# An antibody Fv against a tail assembly protein

The starting design is an antibody Fv of 232 residues, directed at a tail assembly protein, or possibly one domain of it. It has no well-defined way of sitting on the target. The structures here are all computed rather than measured, and so is every conclusion about binding.

Target sequence: MIITTKDLQPVSYCARGARRWFAEHGLDWSKFVFEGLPEEDILATGDPMAIKLVEEARRRAAEEDK

Starting design: VH: DVKLVESGGGLVKLGGSLKLSCAASGFTFNEYDMSWVRQTPEKRLELVATIAGGGSYIYHPDTMKGRFTISRDNAKNTLYLQMSSLKSEDTALYYCARLIIDSEDDEDYWGQGTTLTVSS VL: DVVMTQTPLSLPVSLGDPASISCRSSQSVLNYFGDNALHWYLQKPGQSPKLLIYKASNRASGVPDKFSGSGSGTDFTLKISRVEAEDQGVYFCSQTRYLPITFGGGTKLEIK

Residues are numbered sequentially along each chain, not by an antibody scheme. Each round is compared with the baseline, the best design so far.

## CDR-H2 and its neighbours

In round 1, should heavy-chain A52S be made, recognition of the target is predicted to improve greatly. The Fv now takes up a definite pose, with the new CDR-H2 hydroxyl hydrogen-bonding to D28 in a target loop. Alanine offers that carboxylate no donor, so the serine plausibly supplies an anchor. It enters the baseline.

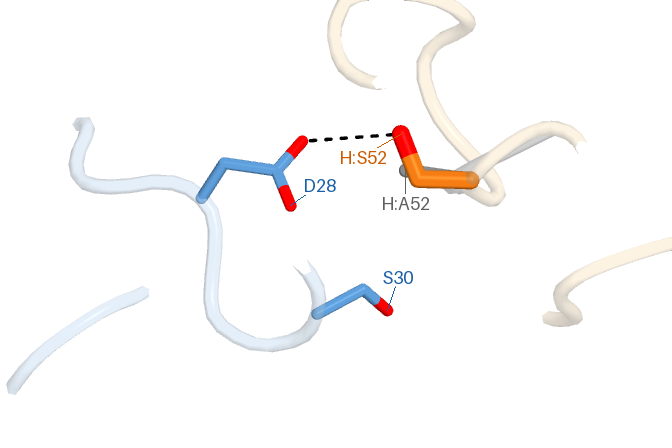
Heavy-chain A52S beside target D28 and S30, with the old side chain gray, the new one orange and target residues blue. In every panel, a dashed line is a polar contact in that particular model; the text goes by what most predictions agree on, which may be fewer bonds.

With heavy-chain D33E and G54F in place for round 2, the binder is expected to fall far below the baseline. Heavy-chain D33, in CDR-H1, had hydrogen-bonded to target S30, while G54 had no steady contact. After both are enlarged, the pose becomes uncertain. Neither mutation can be singled out, and both are dropped.

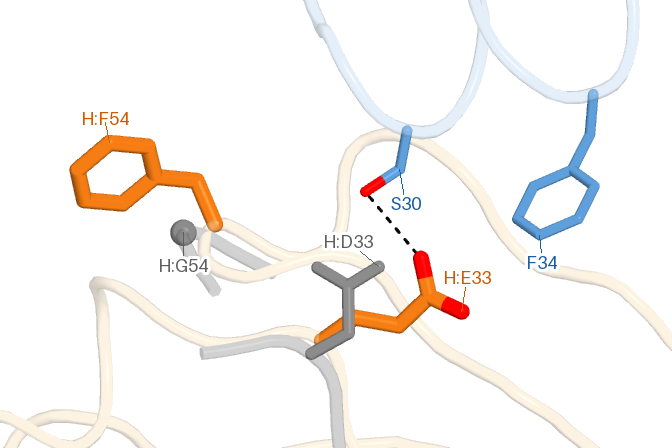
Heavy-chain D33E and G54F with target S30 and F34.

Round 3's pairing of heavy-chain D33E and S56T is likely a major setback. The original residues hydrogen-bond to target S30 and D28, respectively, and without them the pose again dissolves. D33E is common to both failures, hinting that this baseline tolerates the longer acid poorly.

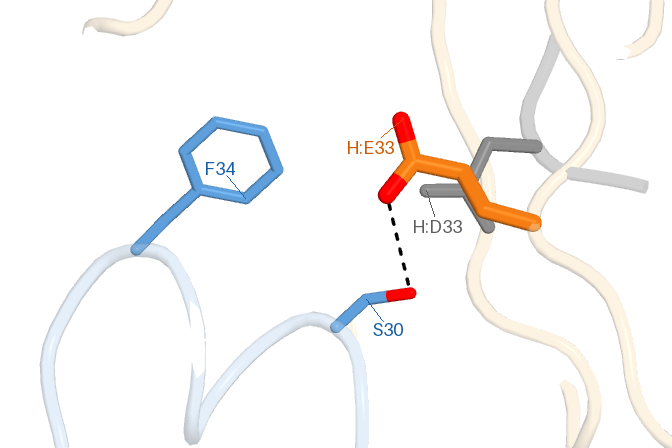
Heavy-chain D33E with target S30 and F34.

In round 4, binding after heavy-chain G54F and light-chain L99A is predicted to be stronger. Where glycine offered no side chain, the phenyl ring lies against target G26, L27 and D28. Light-chain A99, in CDR-L3, touches target F34 as the leucine did. Heavy-chain Y59 also reaches F34, and heavy-chain D105 gains a salt bridge to target R19. Covering the loop and easing crowding near F34 could both contribute, and both mutations are kept.

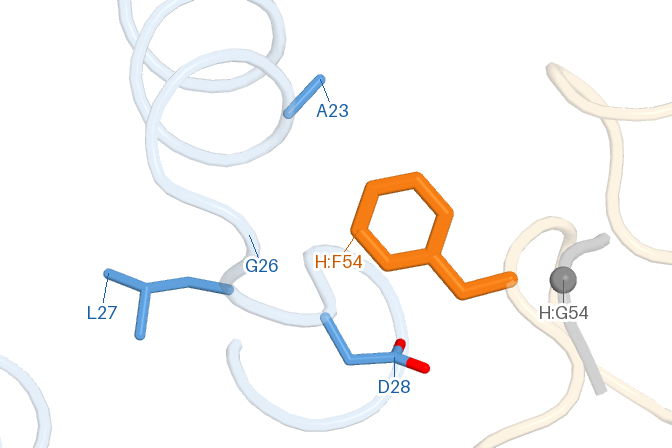
Heavy-chain G54F with target A23, G26, L27 and D28.

If the binder is given heavy-chain D33E and S56T again in round 5, it is expected to bind much as the baseline does. This time the pose holds. Heavy-chain E33 trades the hydrogen bond to target S30 for packing and reaches R19 to form a salt bridge, while T56 still hydrogen-bonds to target D28. Other contacts come and go, including the loss of heavy-chain D102's packing on R19. The pair is not kept, but its effect evidently depends on the surrounding interface.

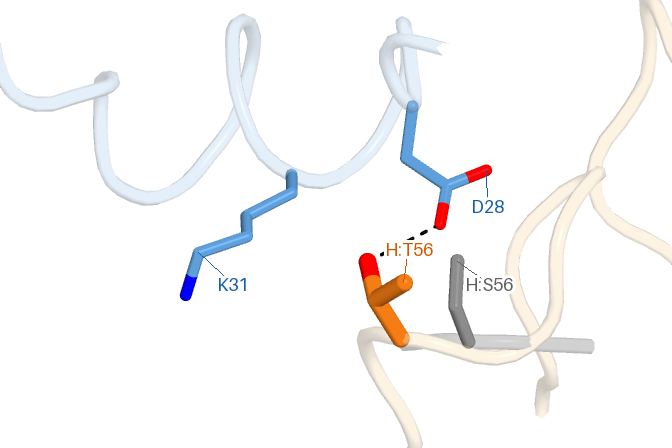
Heavy-chain S56T with target D28 and K31.

## Around target F34, R19 and D28

Should light-chain A99V be made in round 6, predicted recognition deteriorates. Both residues touch target F34, so the contacts alone do not explain it. The branched valine may be too bulky beside that ring, and alanine stays.

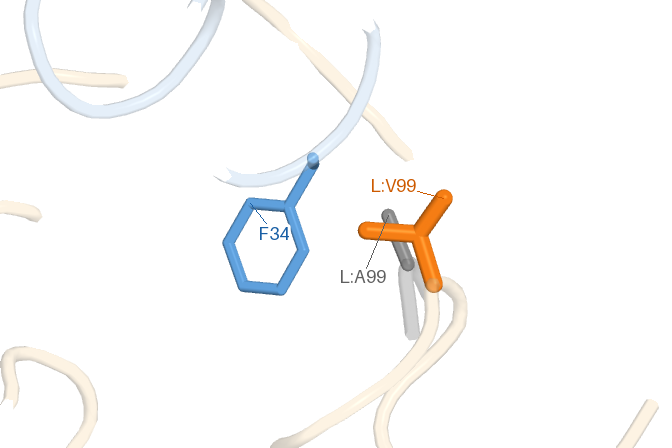
Light-chain A99V with target F34.

With heavy-chain D33E and light-chain N36Y in round 7, the binder is expected to match the baseline. Light-chain position 36, in CDR-L1, has no steady contact either way. Heavy-chain E33 again bridges to target R19 as D102 loses its packing there, perhaps an even exchange. Neither mutation is retained.

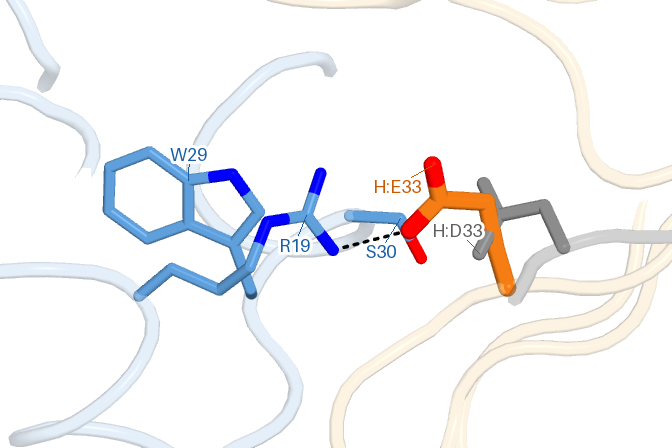
Heavy-chain D33E with target R19, W29 and S30.

In round 8, heavy-chain S52A together with S103P is likely a setback. Losing the hydroxyl at 52 removes its bond to target D28. Heavy-chain S56 also lets go of D28, and F54 slips off target G26 and L27. In CDR-H3, serine only grazes target A15, and proline only grazes A15 and W29. The disruption centres on CDR-H2, though this pair cannot clear the proline. The baseline stands.

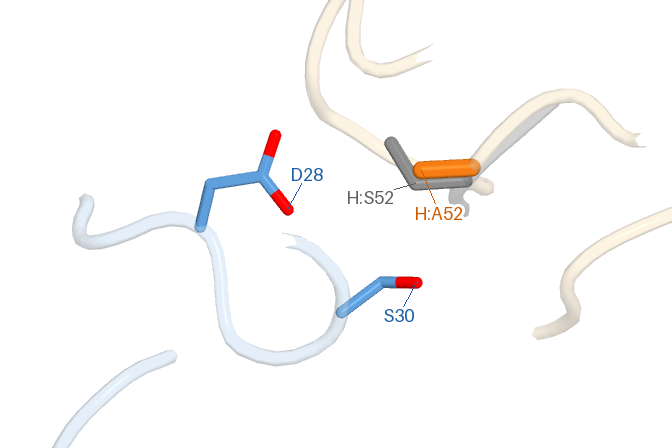
Heavy-chain S52A with target D28 and S30.

## The rim of the interface

Binding after round 9's heavy-chain N30R and light-chain Y98A is computed to be about the same. Heavy-chain position 30 finds no lasting partner with either side chain, and light-chain 98 merely brushes target F34 as tyrosine or alanine. Both seem peripheral, and neither mutation is kept.

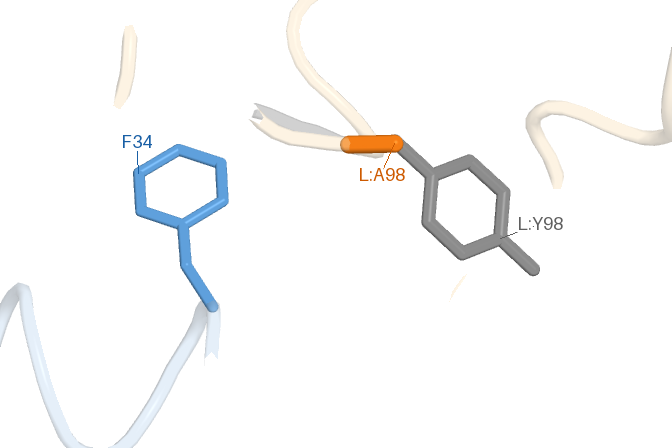
Light-chain Y98A with target F34.

If round 10 gives the binder heavy-chain S56T and light-chain Y98A, it is predicted to bind no differently. Threonine preserves the hydroxyl and its bond to target D28, while light-chain 98 remains marginal to F34. The extra methyl appears tolerated, but the baseline is unchanged.

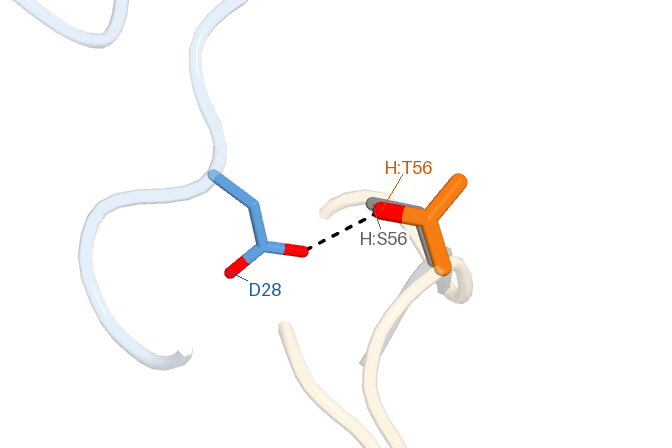
Heavy-chain S56T with target D28.

## The aromatic contacts and the D28 loop

Should heavy-chain Y32D and light-chain Y32L be made in round 11, recognition is predicted to deteriorate sharply. Heavy-chain 32 only skims target R19 before and after, so the new acid gains no salt bridge. Light-chain L32 retains the tyrosine's packing on target T5 and K6 and its backbone hydrogen bond to Q9. These contacts leave the drop unexplained. One or both rings may support the shape of their loops, and both stay.

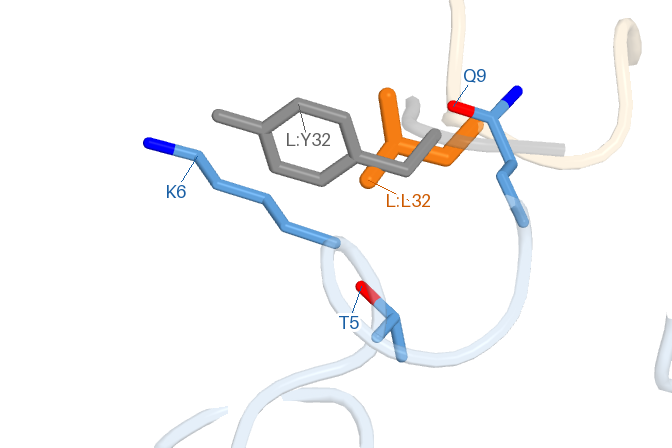
Light-chain Y32L with target T5, K6 and Q9.

With heavy-chain Y57F and light-chain A99N in round 12, the binder is expected to underperform the baseline badly. Phenylalanine still lies along target S30, K31, F34 and E35, but lacks the hydroxyl that bonded to E35. Asparagine keeps contact with F34 while placing a larger, polar group against its ring. Either could be costly, and both are discarded.

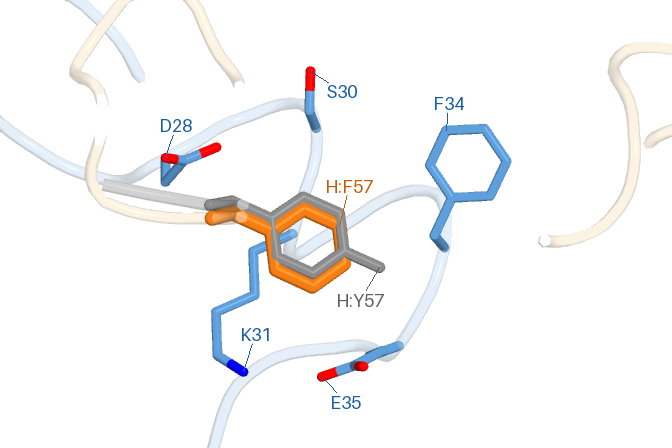
Heavy-chain Y57F with target D28, S30, K31, F34 and E35.

Heavy-chain S52A on its own, in round 13, is likely a step backward. Alanine makes only glancing contact with target D28 and S30, and the losses of round 8 recur: heavy-chain S56 releases D28, and F54 leaves G26 and L27. The proline was therefore not needed for that damage. The serine, which stays, appears to seat much of CDR-H2.

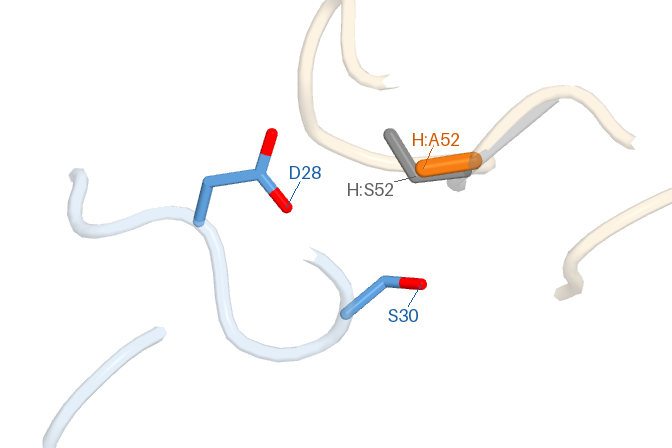
Heavy-chain S52A with target D28 and S30.

In round 14, predicted binding after heavy-chain I101Y is essentially the same. The CDR-H3 isoleucine rests on target F34, whereas tyrosine spreads over W29, S30, V33 and F34. Meanwhile, heavy-chain E31 loses a backbone hydrogen bond to target R19, which may offset the broader coverage. Isoleucine is retained.

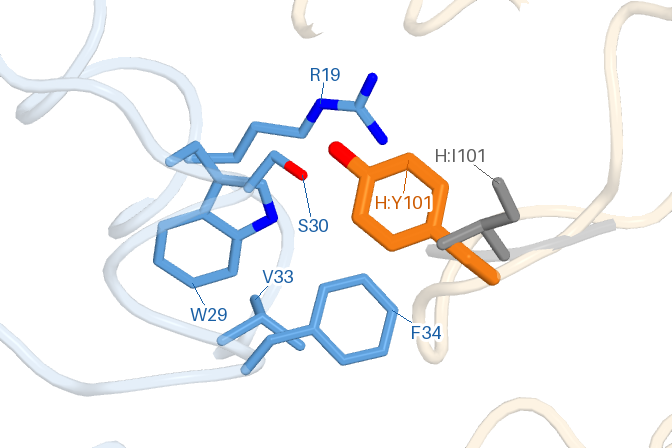
Heavy-chain I101Y with target R19, W29, S30, V33 and F34.

If the binder is given heavy-chain F54N and light-chain F33T in round 15, it is predicted to bind worse. Asparagine scarcely reaches target G26 and D28, where the ring had covered the loop. Light-chain F33 had touched target T5, L8, A15 and W29, and threonine keeps only T5. Heavy-chain E31 gains a salt bridge to target R20, but packing on F34, R19 and R16 is lost elsewhere. Reduced nonpolar coverage is a reasonable explanation, though the two rings' shares are unknown. Both are preserved.

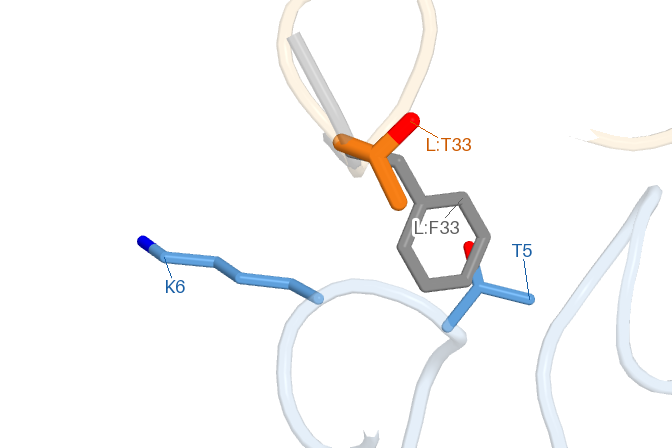
Light-chain F33T with target T5 and K6, the old binder laid onto the new pose.

## CDR-H1 and the light-chain periphery

Should heavy-chain D33E and light-chain A56V be made in round 16, recognition is predicted to improve. The glutamate again exchanges a hydrogen bond to target S30 for packing and a salt bridge to R19. Heavy-chain E31 and Y32 also close onto R19, while D102 loses packing there and CDR-L1 gives up some on target K6 and L8. Light-chain 56, in CDR-L2, has no steady contact as alanine or valine. Since the same bridge brought no net gain in rounds 5 and 7, the contacts do not fully explain this result. Both mutations join the baseline.

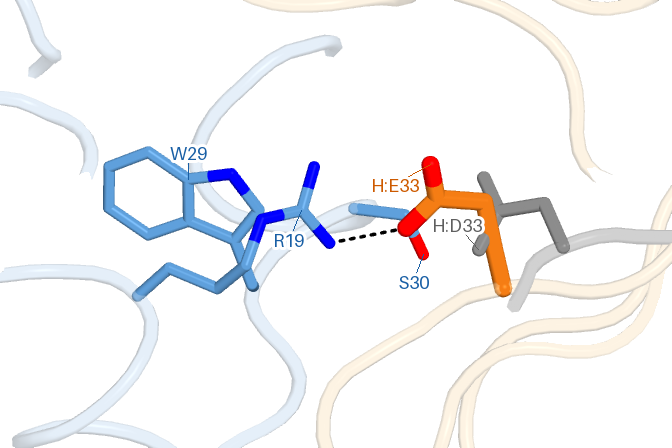
Heavy-chain D33E with target R19, W29 and S30.

With heavy-chain T28D and light-chain Y98A in round 17, the binder is expected to be level with the baseline. Heavy-chain 28 stays clear of the target, and light-chain 98 again just skirts target F34. A few hydrogen bonds and packing contacts shift elsewhere, with no apparent net benefit, so neither is adopted.

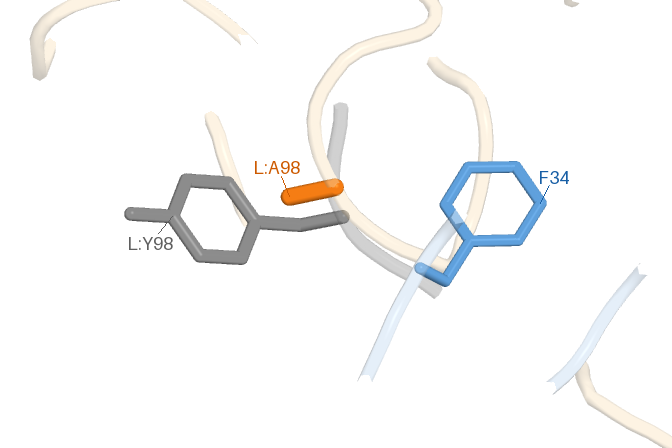
Light-chain Y98A with target F34.

## What the target wants

The best design comes from round 16 and carries heavy-chain D33E, A52S and G54F with light-chain A56V and L99A. It has a confidently modelled interface and is predicted to bind far better than the start.

Final design: VH: DVKLVESGGGLVKLGGSLKLSCAASGFTFNEYEMSWVRQTPEKRLELVATISGFGSYIYHPDTMKGRFTISRDNAKNTLYLQMSSLKSEDTALYYCARLIIDSEDDEDYWGQGTTLTVSS VL: DVVMTQTPLSLPVSLGDPASISCRSSQSVLNYFGDNALHWYLQKPGQSPKLLIYKVSNRASGVPDKFSGSGSGTDFTLKISRVEAEDQGVYFCSQTRYAPITFGGGTKLEIK

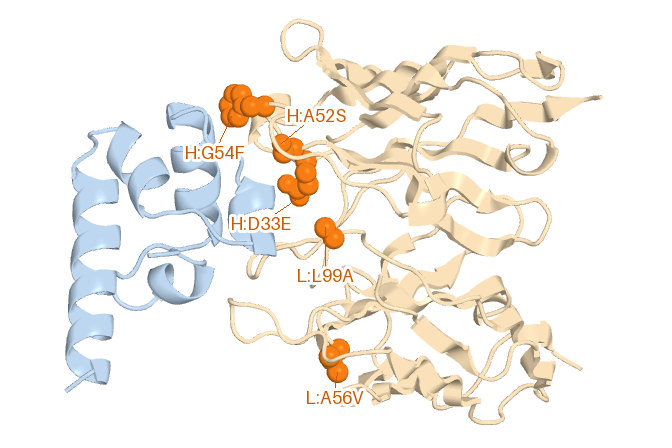
The final complex, with the target pale blue, the binder pale orange and side chains that differ from the start as orange spheres.

The predictions most clearly favor small hydroxyl side chains around target D28: serine at heavy-chain 52, and serine or threonine at 56. They also favor designs with phenylalanine at heavy-chain 54 covering the adjoining loop. Along the target helix bearing F34, the preferred arrangement has heavy-chain Y57 bonding to E35, heavy-chain Y59 and I101 supplying nonpolar surface, and a small alanine at light-chain 99.

Target R19 is met by acids at heavy-chain 33, 102 and 105, and R16 by heavy-chain E104, although glutamate at 33 is tolerated only after round 4's mutations. Light-chain Y32 and F33 provide aromatic cover around target T5.

The predictions argue against removing the hydroxyl at heavy-chain 52 or putting valine at light-chain 99. On the less direct evidence of paired mutations, they also discourage replacing the aromatics at heavy-chain 32, 54 and 57 or light-chain 32 and 33. The changes tried at heavy-chain 28 and 30 and light-chain 36 and 98 appear to offer little.